Target, a bacterial DUF1844 domain-containing protein: MSENQESFDVPFFQLTMSLHAAAMQQMGKVMNTSTGKIERDLAAAKASVDMLDMLQRKTQGNLSDDEKQLLERLLYEARMNYVDEAQKGDAPQESKADAESGEAPADPEPSAEEGNTESAEEPSESKD

Starting design, an 88-residue minibinder: DRRRRSESEDERRERRRQQLRSILYKLRMALIGLEVLEAQIRRYERRGGGGDREEEEAVRRLYRYFRRQYRQFVQDLRDFIREVRRDD

A model of the two together, with the target as the first chain:
Amino acid sequence: MSENQESFDVPFFQLTMSLHAAAMQQMGKVMNTSTGKIERDLAAAKASVDMLDMLQRKTQGNLSDDEKQLLERLLYEARMNYVDEAQKGDAPQESKADAESGEAPADPEPSAEEGNTESAEEPSESKD
Amino acid sequence: DRRRRSESEDERRERRRQQLRSILYKLRMALIGLEVLEAQIRRYERRGGGGDREEEEAVRRLYRYFRRQYRQFVQDLRDFIREVRRDD
Repeated sequence: MSENQESFDVPFFQLTMSLHAAAMQQMGKVMNTSTGKIERDLAAAKASVDMLDMLQRKTQGNLSDDEKQLLERLLYEARMNYVDEAQKGDAPQESKADAESGEAPADPEPSAEEGNTESAEEPSESKD
Repeated sequence: DRRRRSESEDERRERRRQQLRSILYKLRMALIGLEVLEAQIRRYERRGGGGDREEEEAVRRLYRYFRRQYRQFVQDLRDFIREVRRDD
């Protein structure tokens, strides 16, 4: 029962919370605070969930009970939400071929002159 | 008759749904963080301070930060509700 090493690793706590937040943002469940937009990217979300899973495997045996419980809870939630999002798009999100049309050289010219609108300071990223 | 664009109403409804979901998520994460940090603070108090003093200070500082975040997110929720009622 060598209980103790109860040192609480603040970076671990913060990293775990951040990876969970990234996964949820990438699932479209949380707004990106830097852009103010909902941006859904299930491939990136899966990568974030995989990082939480990797963290659990690499820290096995080295976490306090509270740290272990936090990681288990957040990983479980992230996985369940990922599965829900993947099924919600049910027509398999990633294999749904339509997305490709988005780039088809439809508008060959997102010409930048629109950039001369003086959009409210938001870094008008040239499209808008 | 095309004067109204029903899409704009659907887009507004979806944007509000996304906003609400984001606020509620942040509240939930703040509460989870407070729960974990508070449990750790209770451990420090049971031990009478025999542990790592810098770690304890960092945990208590983070706890105060999460409490401020929680209050901010509650205010965000109130502002959201007020906005929805105004556009009612």

The site on the target combines a helical face, including F13, M17, H20, M24 and L74, with loops that carry F8, K29, V30, M31 and I38. The target's charged D66, R73 and E77 also lie within it. The binder lays its first helix across this surface and adds contacts from its second.

All structures and binding outcomes here are computer predictions, not measurements. Each trial makes one or more swaps in the baseline, the best design so far, and is ranked against it.

What happens with M29→L and R47→K, both in the binder's first helix? The design ranks about the same, and neither swap is kept. Leucine retains the methionine's contacts with target M17, H20 and L74 and adds A21, suggesting that either nonpolar side chain fits. K47 loses the arginine's salt bridge to target E6, and binder Y25 loses hold of target H20 as the pose shifts. Gains and losses may cancel.

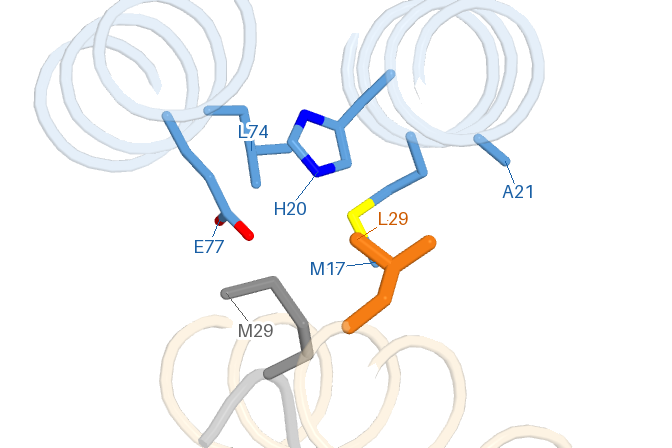
Binder M29→L beside target M17, H20, A21 and L74, with the old side chain gray, the new one orange and target residues blue. Dashes in these pictures mark polar contacts in a single prediction; the text goes by what most predictions agree on, which may be fewer bonds.

How does Y44→F in the first helix fare? The ranking hardly moves, so the baseline stands. The tyrosine only grazes target F8 and the phenylalanine has no lasting contact, so the hydroxyl seems to matter little.

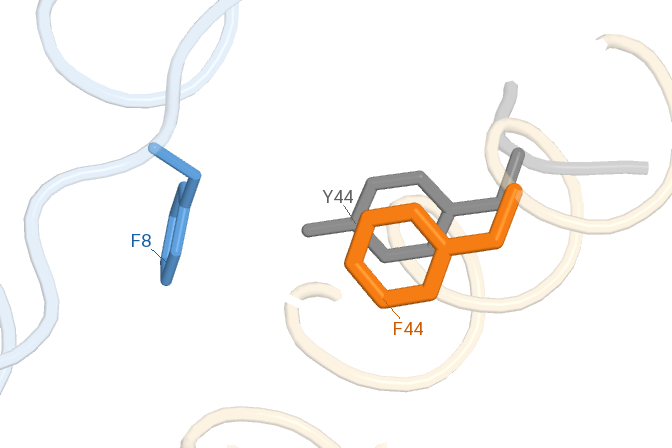
Binder Y44→F with target F8.

What does S22→P do in the same helix? It ranks far worse and is dropped. Both residues only brush the target loop at K29 and V30, but the pose shifts. Proline cannot donate a backbone hydrogen bond, so a distorted helix is a likelier cause than a lost contact.

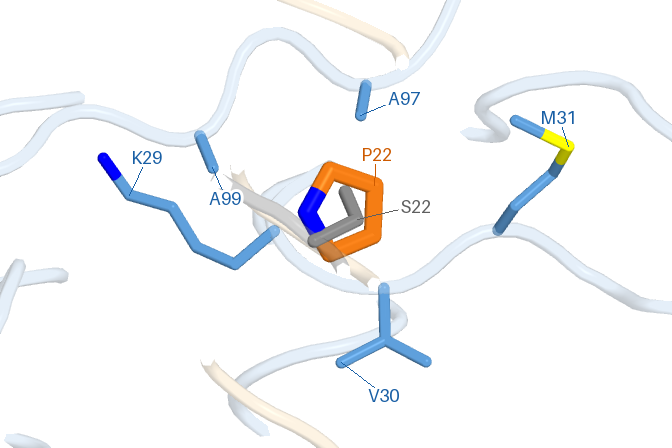
Binder S22→P near target K29, V30 and M31, with the old binder laid onto the new pose.

What comes of pairing Y25→R with L37→V in the first helix? The pair ranks far worse and is discarded. Y25 hydrogen-bonds to target H20 and rests against H20, M24 and V30. Arginine keeps V30 and bonds to target N81, but loses H20 and M24 and brings positive charge near target K29. The shorter V37 still reaches target F13 but no longer F8. Either change could be costly.

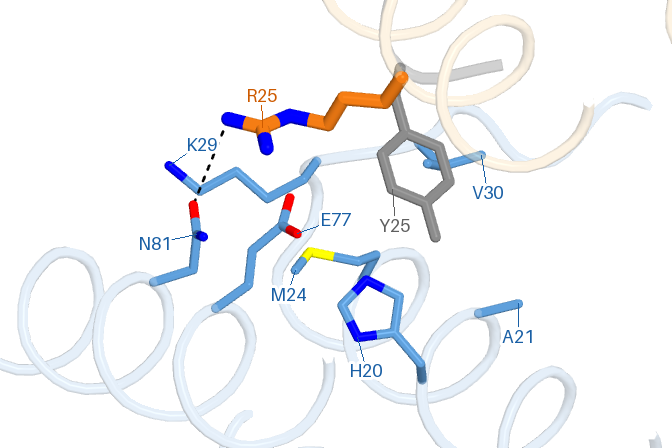
Binder Y25→R among target H20, M24, K29, V30 and N81.

And G33→A, midway along that helix? It ranks level with the baseline and is not adopted. Glycine and alanine both sit just at the edge of target F13 and M17, so the added methyl appears tolerated without supplying useful packing.

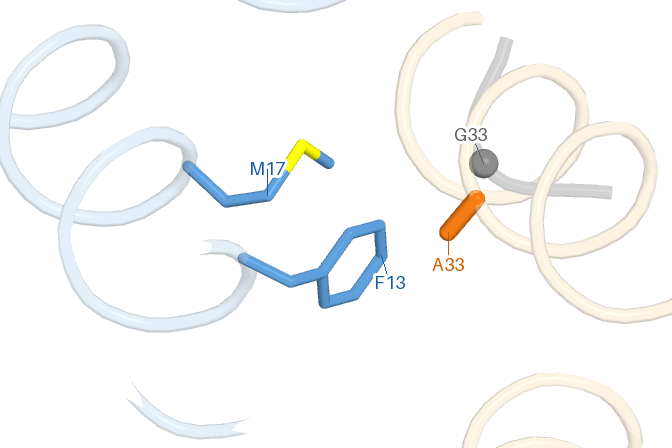
Binder G33→A with target F13 and M17.

Where do R15→W in the first helix and V74→R in the second leave the design? It ranks better and becomes the baseline. R15 had no stable contact, whereas the broad tryptophan ring lies against target M31. In the shifted pose, binder Q19 and S22 also meet that methionine. Position 74 stays off the interface, so covering M31 is the likelier explanation, though neither swap is tested alone.

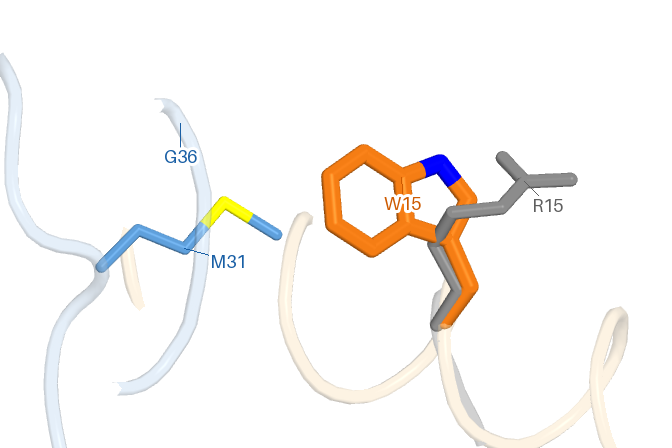
Binder R15→W with target M31 and G36, the old binder overlaid on the new pose.

What is the effect of R43→Y in the first helix? The result ranks worse, and arginine stays. R43 forms a salt bridge with target D66, which a neutral tyrosine cannot replace, and Y43 merely skims target E6. The pose moves and binder S22 loses its packing against target M31. The missing charge pair probably accounts for much of the drop.

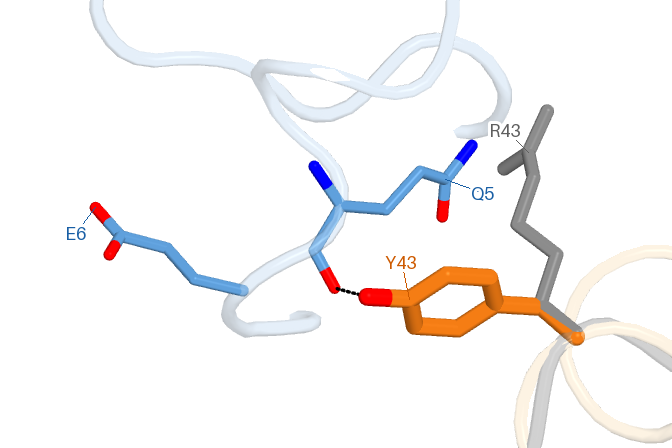
Binder R43→Y near target Q5 and E6, the old binder overlaid on the new pose.

How do L20→K and R43→I in the first helix fare with F66→L in the second? They rank far worse and are set aside. No reliable pose emerges, so only the old contacts offer clues. L20 had no regular target partner, R43 paired with target D66, and binder F66 lay against target F13 and M17. Losing the charge and the ring could both hurt.

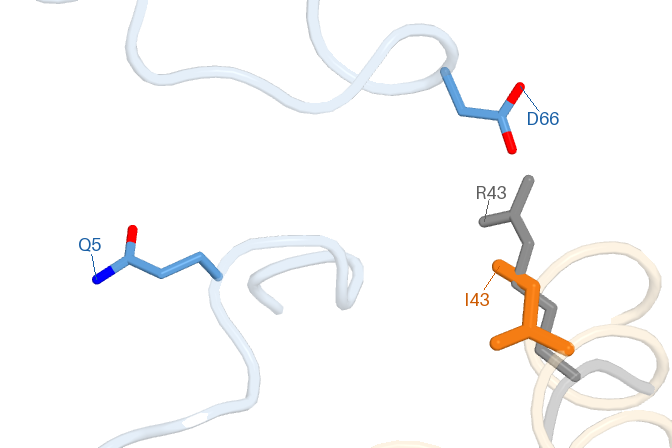
Binder R43→I with target Q5 and D66.

What about S22→T in the first helix? This swap ranks better and is carried forward. Threonine preserves the serine's hydrogen bond to the backbone of target M31 and its packing against V30, though direct packing on M31 lapses. Binder Q18 now meets target M31, and binder R21 meets target K29. The extra methyl may help seat the helix against this loop.

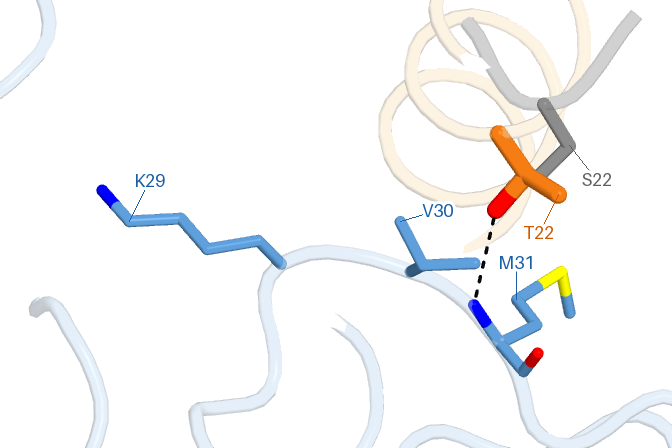
Binder S22→T beside target K29, V30 and M31.

How does the design respond to Q18→R, a turn earlier? It ranks worse, so glutamine remains. Q18 touches both target M31 and I38, while arginine keeps only I38 in a shifted pose. A longer, charged side chain seems less suited to these nonpolar neighbours.

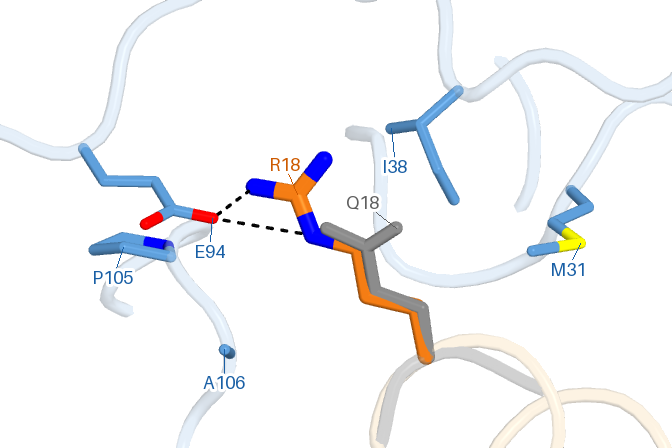
Binder Q18→R with target M31 and I38, the old binder overlaid on the new pose.

What follows from R21→E and Q40→F in the first helix? Together they rank worse and are left behind. R21 lies against target K29, but glutamate scarcely reaches it despite having the opposite charge. F40 keeps the glutamine's contact with target F8 and adds S7 and a backbone hydrogen bond to target D66. The loosened loop contact may outweigh those additions, but the two effects cannot be separated.

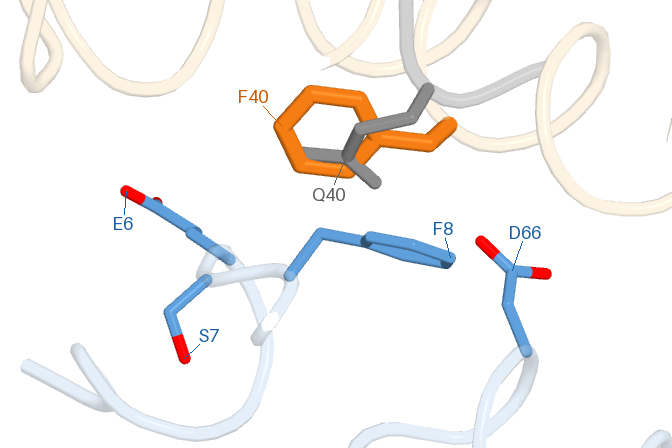
Binder Q40→F among target E6, S7, F8 and D66.

What if the first helix takes Q18→E, K26→Y and Y44→D? The trio ranks far worse, leaving the baseline unchanged. No pose is predicted with confidence. Beforehand, Q18 rested against target M31 and I38, while K26 and Y44 only grazed target T33 and F8, respectively. Charge at position 18 may again be unwelcome, although the other swaps could also be responsible.

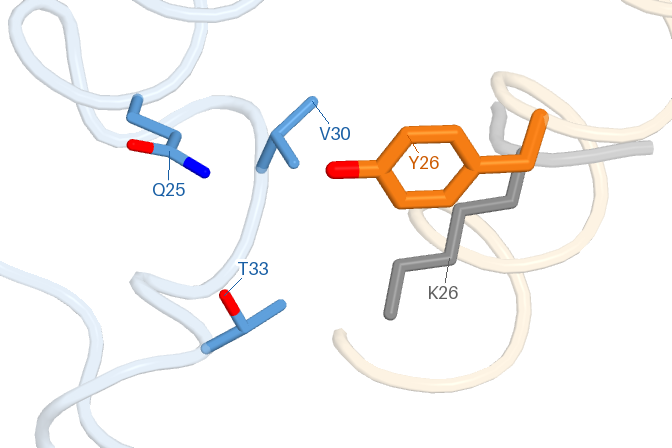
Binder K26→Y near target Q25, V30 and T33.

How do E35→D in the first helix and L62→F in the second compare with the baseline? They rank far worse and are not retained. Aspartate loses the glutamate's faint contact with target R73. L62 touched target F13 and Q14, whereas F62 touches F8, V10 and F13. The pose shifts, separating binder L37 from target F8 and F13, and binder M29 from target H20. The larger ring may crowd out existing packing.

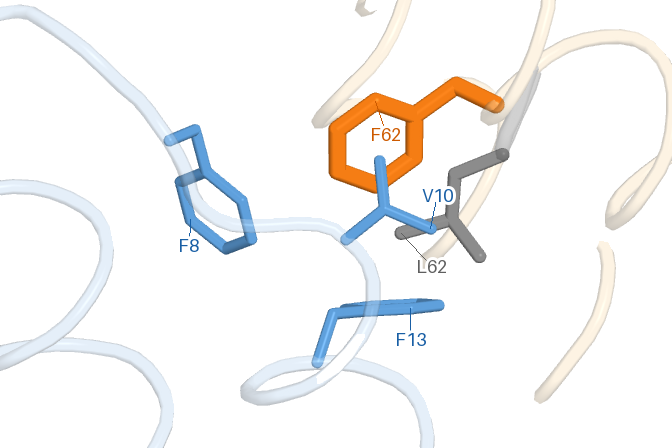
Binder L62→F with target F8, V10 and F13, the old binder overlaid on the new pose.

What does reversing a charge with E35→R do? The design ranks much as before, and E35 stays. Arginine puts positive charge close to target R73, and the pose shifts, but the glutamate was hardly engaging R73 in this baseline. That pairing appears to contribute little.

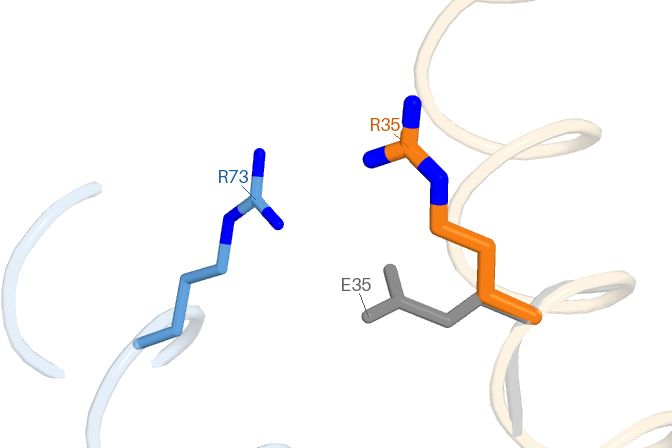
Binder E35→R beside target R73, the old binder overlaid on the new pose.

What results from Q19→K, L24→R and A39→R in the first helix? The combination ranks better, and all three enter the baseline. K19 touches target M31 as the glutamine did, and position 24 stays clear of the target. A39 could hardly reach target D66, but arginine lies against it and forms a salt bridge. As the pose shifts, binder R21 trades packing on target K29 for a hydrogen bond to its backbone. The new salt bridge is a plausible cause, though no trial isolates it.

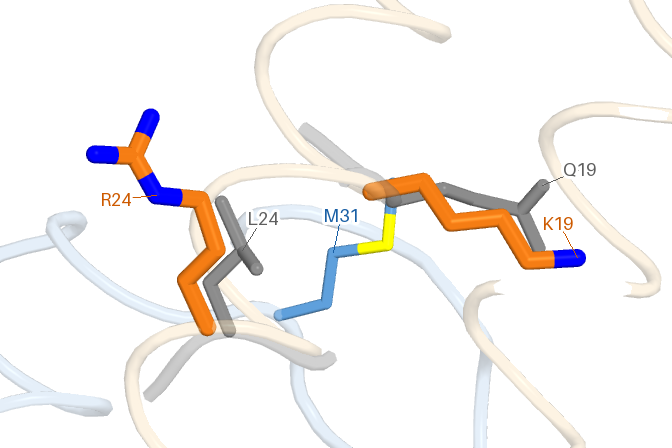
Binder L24→R and Q19→K, with target M31.

How do L34→I in the first helix and Y63→F in the second turn out? They rank far worse, and both are dropped. Neither position holds a target contact before or after, so direct contacts do not explain the result. The pose shifts, however: binder L37 leaves target F8 and F13, and binder E55 loses its hydrogen bond to the backbone of F8. The swaps may alter how the binder's helices fit together.

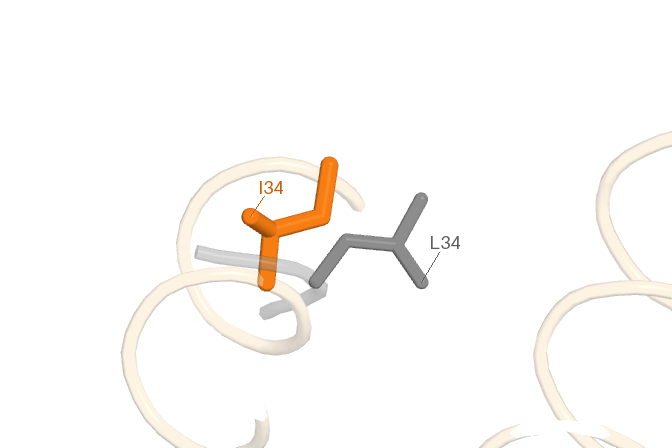
Binder L34→I, the old binder overlaid on the new pose, with no target residue near enough to draw.

The best design overall carries R15→W, Q19→K, S22→T, L24→R, A39→R and V74→R. It ranks far better than the start, with a confidently predicted interface.

Final design: DRRRRSESEDERREWRRQKLRTIRYKLRMALIGLEVLERQIRRYERRGGGGDREEEEAVRRLYRYFRRQYRQFRQDLRDFIREVRRDD

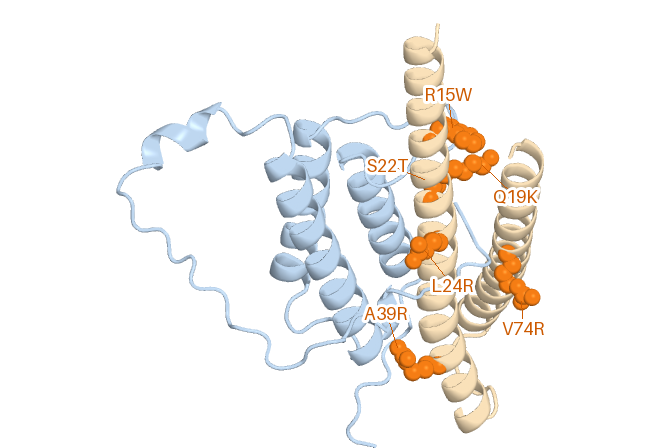
The final complex, with the target pale blue, the binder pale orange and side chains that differ from the start as orange spheres.

The predictions favor a binder that covers the target's nonpolar face. Binder V36, L37, V59, L62 and F66 supply hydrophobic side chains around target F8, F13 and M17. Binder M29 meets target M17, H20 and L74, and Y25 offers both a ring and a hydrogen bond to target H20. At the target's M31 loop, the favored arrangement is a large aromatic at binder position 15, neutral glutamine at 18 and threonine at 22, bonded to the loop's backbone. Arginines at binder positions 39 and 43 pair with target D66, and another at 28 pairs with target E77.

The predictions disfavor proline at binder position 22, arginine at 18 and loss of the arginine at 43. On evidence from combined swaps only, they also argue against replacing binder Y25, shrinking L37 or F66, enlarging L62, or assuming that L34 and Y63 can change freely because they lie off the interface.